User: An arginine juts from a loop beside the helical binding site of this target, an ANTAR domain-containing protein from Mycobacteriaceae. How does my 77-residue minibinder meet it?

Target: MWPASWTNGYQNAPAQHLDQARTLHLAEGTLMALLRCRDRAAMDDLVEGARSACLSPYAVAAALVSVIAGDSAPDSQDPAHVLVRQRWGALLGL

Starting binder: MSEFSKRERRELIRFIKKILRAMDAGEDEVRVKAGNIEVEITDDGYRVEFAKPGENDEFIQRVAQRMALAFRLRRAN

Predicted complex (target, then binder):
Amino acid sequence: MWPASWTNGYQNAPAQHLDQARTLHLAEGTLMALLRCRDRAAMDDLVEGARSACLSPYAVAAALVSVIAGDSAPDSQDPAHVLVRQRWGALLGL
Amino acid sequence: MSEFSKRERRELIRFIKKILRAMDAGEDEVRVKAGNIEVEITDDGYRVEFAKPGENDEFIQRVAQRMALAFRLRRAN
């Protein structure tokens, strides 16, 4: 018998905010690995990259996840994909 | 903290790619192996095993913990 409170908490969360939080956590974990840094430093780098390109941190995080998973075209002109390739491409082996 | 060698970075990138692809495929659990690292992520938590002990083991476990948090936030199927 599983905890009802855990299930209810999960089902009550807004779906859009869960997707954004999940994407940000994935991007943070990825940057921790790429930069060999702590999670705060990874998030700071994500946010600074986003600021430098006038993009939301969520848009940059989604682009990073898409690029590393291989779901984006290598010549995508999407500004978030361009930023990811410019800022972290060498570390990604691109 | 020491830098990753090129080989270590390549293994870690493969590890992350496998985790992301499993999550994108909508699997109920993630079980991936890349070089020295094996990870299992479920709704109950995560487990990381290393074939040989290394100086980056704790760091890699923290990366896996972050990925497991993301896994727990996925929508219920």

Reply: That arginine, target R36, touches binder S2, F4, N56 and F59. Two binder helices cover the neighbouring surface, including target L26, A33 and I68. Every structure and change in binding here is computed, not measured.

User: I'm worried V63I/A70G might wreck binding. Should I be?

Reply: No, binding is predicted to improve, and this becomes the current lead. In the second helix, binder I63 keeps valine's contacts with target M32 and A33, while G70 only grazes target R22 and L26, where alanine rested. Fuller packing or relieved crowding could explain the gain, but neither mutation is isolated.

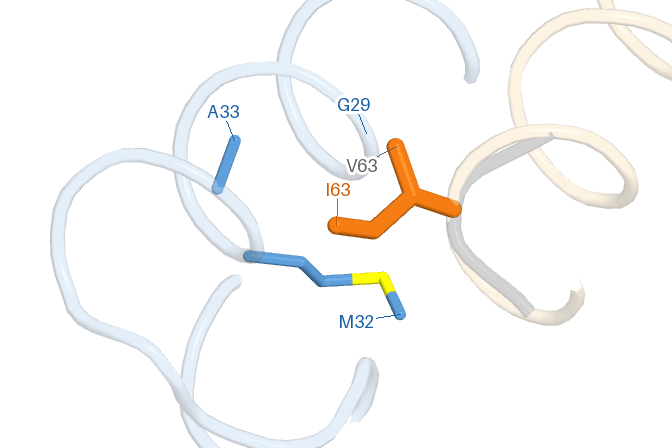
V63I beside target G29, M32 and A33, with the old side chain gray, the new one orange and target residues blue. In every panel, a dashed line is a polar contact in that particular model; only those that persist from model to model count as bonds in the text.

User: Relative to the current lead, would K17W be expected to raise or lower binding?

Reply: It is predicted to lower it. Binder K17, in the first helix, lies against target I68. Tryptophan adds packing and a backbone hydrogen bond at target A69, but binder I16 and F59 each lose a contact, so its bulk may disturb the neighbouring fit.

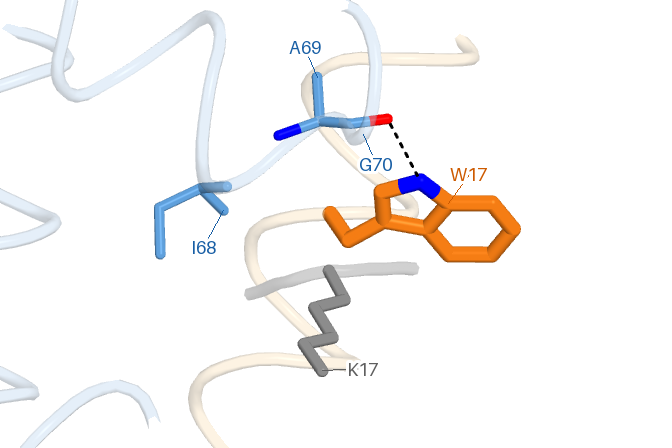
K17W with target I68, A69 and G70.

User: Assume F4L/I13K were introduced. Is binding predicted to drop?

Reply: Yes, sharply, and no reliable bound arrangement emerges. In the lead, binder F4 rests on target R36, and I13 on target L34 and I68. Burying lysine's charge there would plausibly be costly, though losing the ring may also matter.

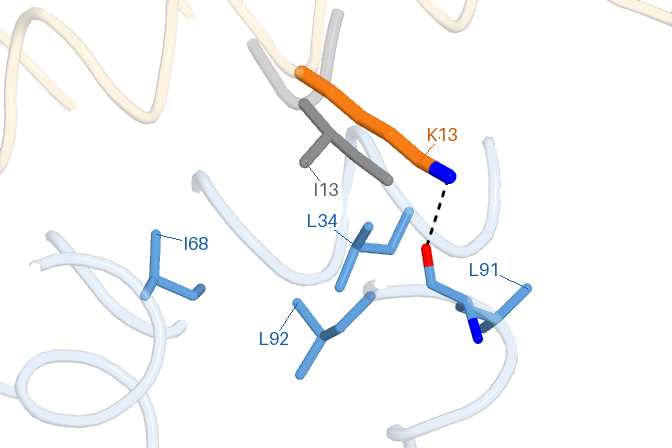
I13K with target L34, I68, L91 and L92.

User: Is I63L deleterious to binding?

Reply: Yes, it is predicted to be. Leucine keeps target A33 but trades M32 for G29, and binder L12 and F59 lose contacts too. Isoleucine and valine both reach target M32, suggesting that branching near the backbone suits this spot.

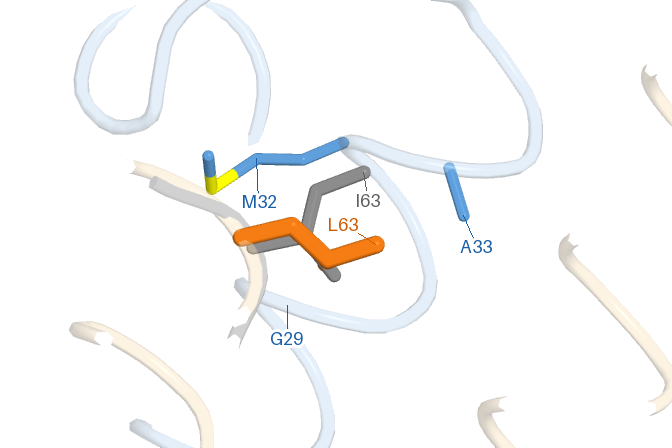
I63L with target G29, M32 and A33.

User: Might the R66L variant be expected to bind more poorly?

Reply: Yes, poorer binding is expected. Binder R66 forms salt bridges with target E28 and D39 and a hydrogen bond to H25. Leucine keeps only packing on target E28 and G29. Binder R62 takes up a bridge to target D39, apparently without making up the loss.

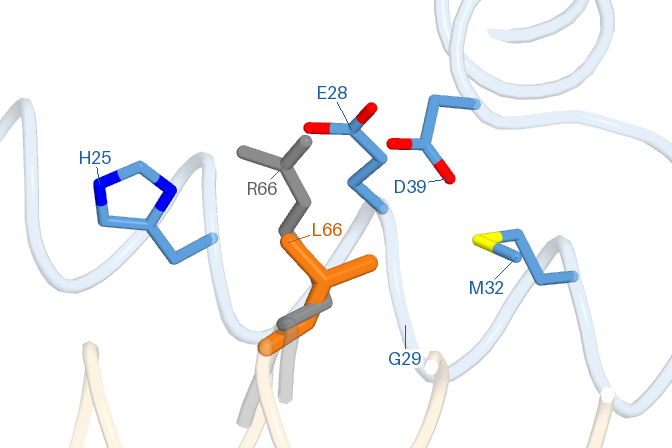
R66L with target H25, E28, G29, M32 and D39.

User: Does F59Y improve predicted binding, or is it a liability?

Reply: It improves predicted binding and joins the lead. The ring still lies against target M32, R36 and C37, and now hydrogen bonds to the backbone of M32 and C37. Tyrosine's hydroxyl probably satisfies polar groups that phenylalanine cannot.

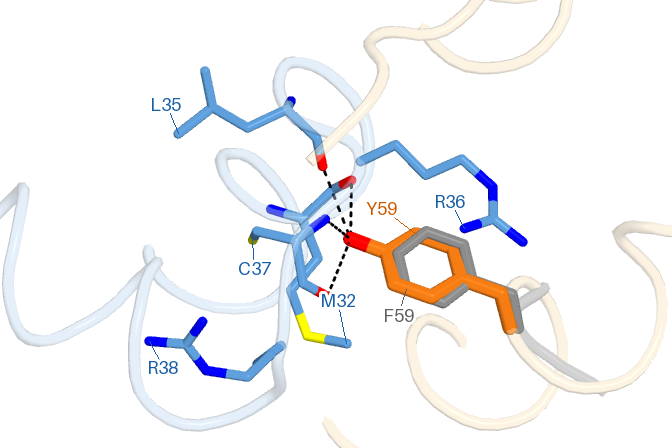
F59Y with target M32, L35, R36, C37 and R38.

User: Should I worry about L20I/L73V?

Reply: No, predicted binding is about the same, and the lead stays as it is. Binder residue 20 keeps target V65 but loses L26 and A69, while valine at 73 still touches target A21 and R22. New salt bridges, from binder R21 to target D71 and binder D24 to target R22, may offset the lost packing.

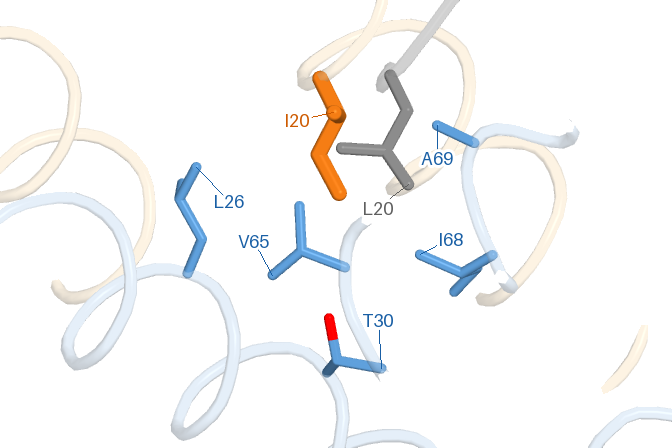
L20I with target L26, T30, V65, I68 and A69.

User: Would I13M be expected to raise or lower binding?

Reply: The prediction is that it lowers it. Binder I13 touches target L34, I68 and L92, and methionine loses L92. A flexible, unbranched chain may fill this hydrophobic patch less snugly.

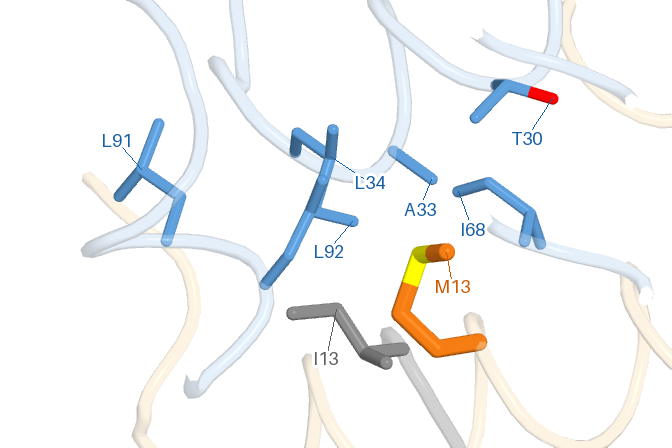
I13M with target T30, A33, L34, I68, L91 and L92.

User: Suppose L20Y goes in. Does predicted binding drop?

Reply: Yes, steeply. Tyrosine keeps leucine's contacts, reaches target I68, and hydrogen bonds to target T30 and the L26 backbone. However, binder I13 and I16 both lose target I68. The large ring seems to displace its neighbours at a cost the new bonds cannot repay.

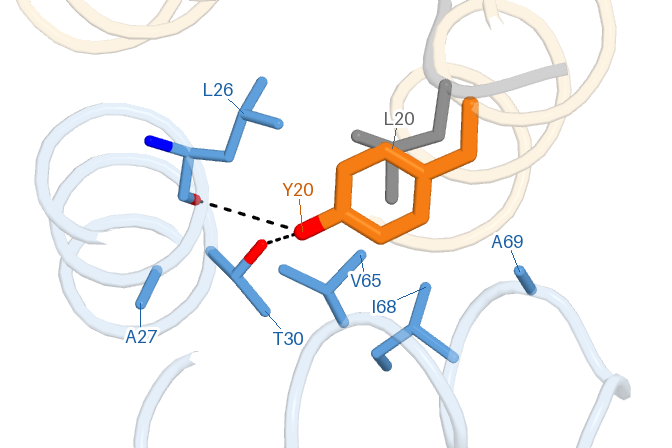
L20Y with target L26, A27, T30, V65, I68 and A69.

User: Is F4L/R62V deleterious?

Reply: Yes, strongly so in the prediction. Leucine at binder 4 still touches target A33 and R36, while residue 62 swaps a salt bridge with target D39 for packing on M32. Either the missing ring or the missing charge could be responsible.

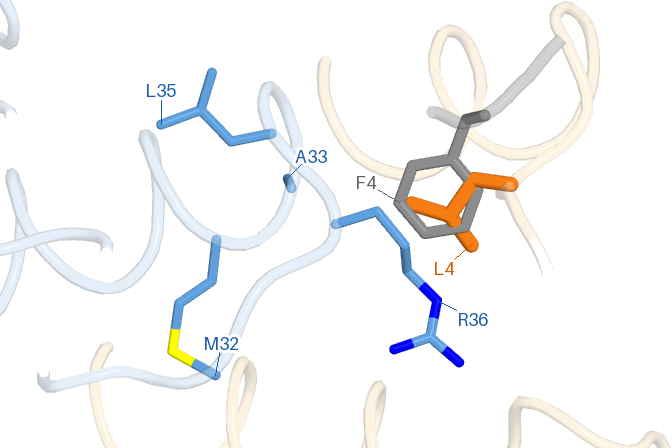
F4L with target M32, A33, L35 and R36.

User: Might F4L/L73Q be expected to bind more poorly than the lead?

Reply: Yes, much poorer binding is expected. Here binder L4 loses target R36. Glutamine at 73 hydrogen bonds to the backbone of target R22 but gives up A21. Both ends of the interface lose packing, so the blame cannot be assigned to one.

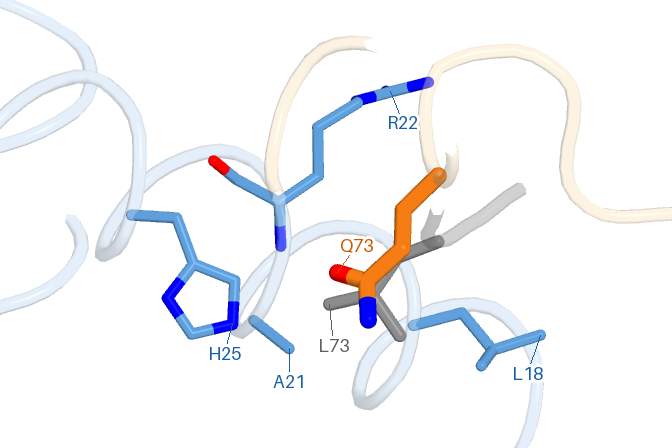
L73Q with target L18, A21, R22 and H25.

User: Is L20M/G70Y an improvement or a liability?

Reply: A large predicted liability. Methionine trades target V65 for I68, which binder I13 and I16 lose, as with L20Y. Tyrosine presses on target R22 and L26, where glycine hardly made contact, and binder M23 loses target L26. Crowding from either mutation is plausible.

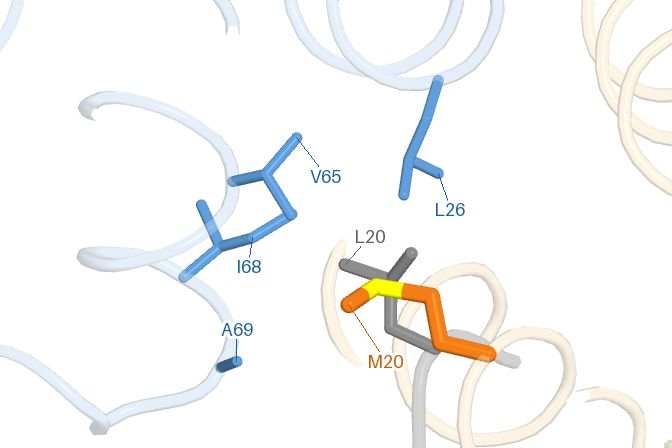
L20M with target L26, V65, I68 and A69.

User: I'm worried I16K/G70E might wreck binding. Should I be?

Reply: Yes, predicted binding is far worse, with no trustworthy placement of the binder. In the lead, binder I16 touches target I68, and G70 sits close to target L26. Both mutations bring charge to nonpolar surface, a likely but unconfirmed cause.

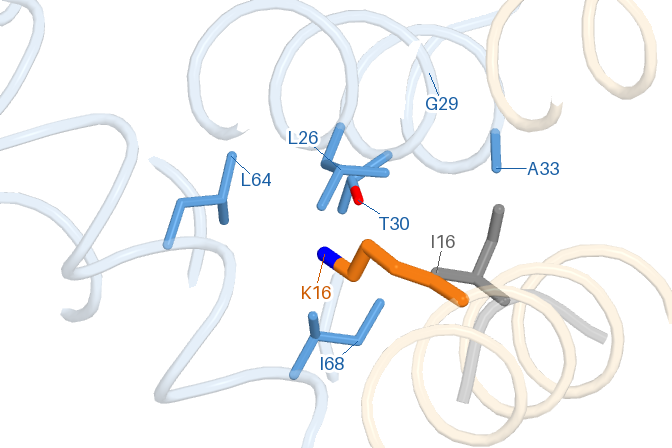
I16K, with the variant overlaid on the earlier design's pose, beside target L26, G29, T30, A33, L64 and I68.

User: Relative to the current lead, which way would Y59H move predicted binding?

Reply: Up, most likely by a large margin, making it the new lead. Histidine gives up tyrosine's contacts with target M32 and C37, but stays against R36 and hydrogen bonds to it. Binder S2 also gains a bond to target R36, and binder R66 regains one to target H25. A smaller polar ring may let these groups settle better.

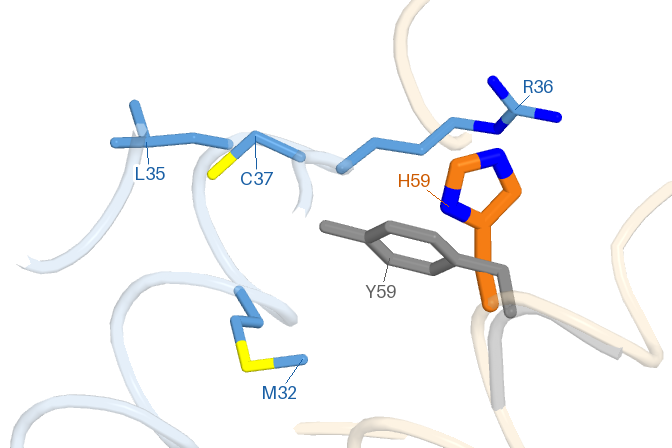
Y59H with target M32, L35, R36 and C37.

User: Assume F4N were introduced. Is binding predicted to drop?

Reply: Yes, greatly. Binder F4, in the N-terminal loop, covers target A33 and R36, whereas asparagine makes no lasting contact. Binder I13 also loses target I68 and L92. Despite a new salt bridge from binder E8 to target R36, the ring appears to be a needed anchor.

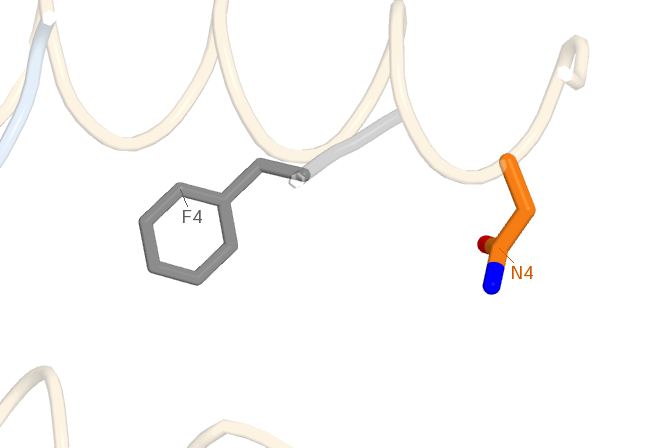
F4N, with the old binder overlaid on the new pose and no target residue near enough to draw.

User: Is R66A deleterious?

Reply: Yes, severely, by prediction. Alanine scarcely reaches the target, losing the bridges to E28 and D39, the bond to H25 and the packing along arginine's stem. Together with R66L, this suggests that the position needs both reach and positive charge.

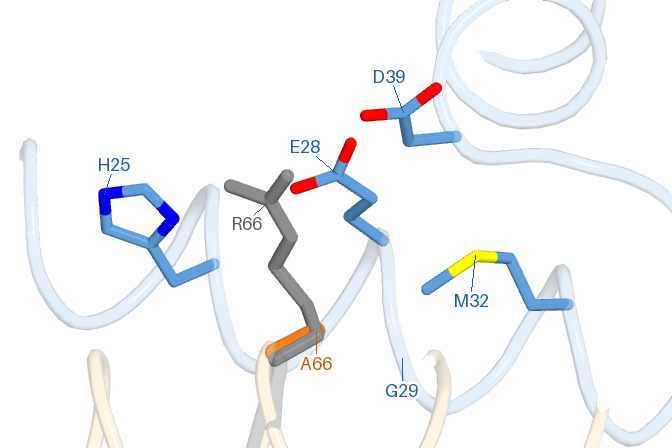
R66A with target H25, E28, G29, M32 and D39.

User: Might the N56D/L69Q variant be expected to bind more poorly?

Reply: Yes, it is expected to bind far more poorly. Binder residue 56 turns its hydrogen bond with target R36 into a salt bridge, and residue 69 still touches target H25. These contacts do not explain the drop, and neither mutation is isolated.

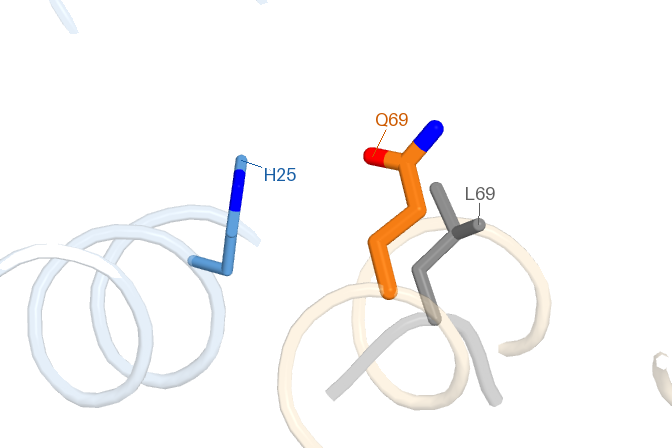
L69Q with target H25.

User: Does M1S/M67L help predicted binding or hurt it?

Reply: It is predicted to help, and both mutations enter the lead. Binder M1 had no stable contact, whereas S1 takes over from S2 in bonding to target R36, using its backbone. Leucine at 67 keeps methionine's contacts with target L26 and G29, perhaps with less flexibility to lose. Either could supply the gain.

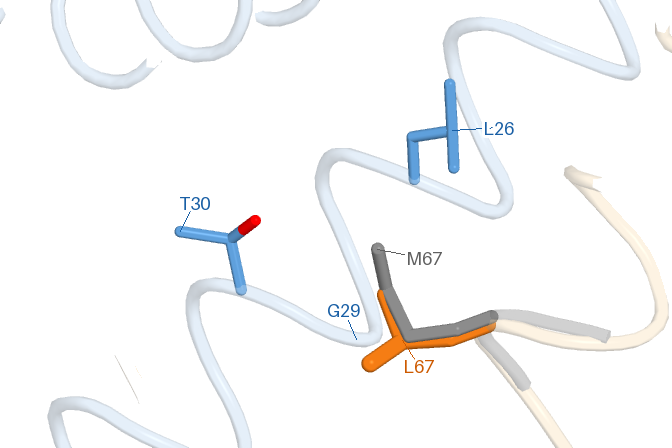
M67L with target L26, G29 and T30.

User: Should I worry about L73V by itself?

Reply: Yes, binding is predicted to worsen. Valine keeps target R22 but trades A21 for L18. It held target A21 in the neutral L20I/L73V pair, so its fit probably depends on the surrounding residues.

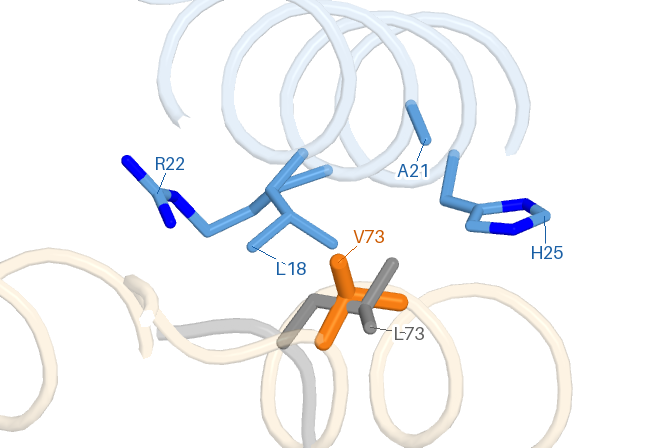
L73V with target L18, A21, R22 and H25.

User: Which design comes out best, and what does this target want?

Reply: The best carries M1S/Y59H/V63I/M67L/A70G. It is predicted to bind far better than the start, with a confidently modelled interface.

Final binder: SSEFSKRERRELIRFIKKILRAMDAGEDEVRVKAGNIEVEITDDGYRVEFAKPGENDEHIQRIAQRLALGFRLRRAN

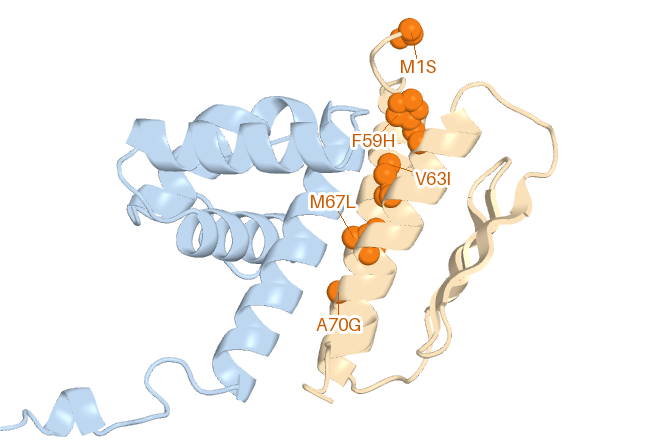
The final complex, with the target pale blue, the binder pale orange and side chains that differ from the start as orange spheres.

The predictions favor surrounding target R36 with an aromatic ring at binder 4 and a small polar ring, histidine, at 59. They favor arginine at binder 66, reaching target E28, D39 and H25. The hydrophobic face suits branched side chains: binder I13 against target L34, I68 and L92, L20 against target L26 and V65, I63 against target M32 and A33, and L73 against target A21 and R22. Binder I16, N56, L67, L69 and G70 are sensible to keep, though their evidence comes only from paired mutations.

The predictions disfavor bulky rings at binder 17 and 20, stripping the ring from 4 or the charge from 66, and probably any charge buried in the hydrophobic face. An extra hydrogen bond or salt bridge is a poor trade when it unsettles the packing around it.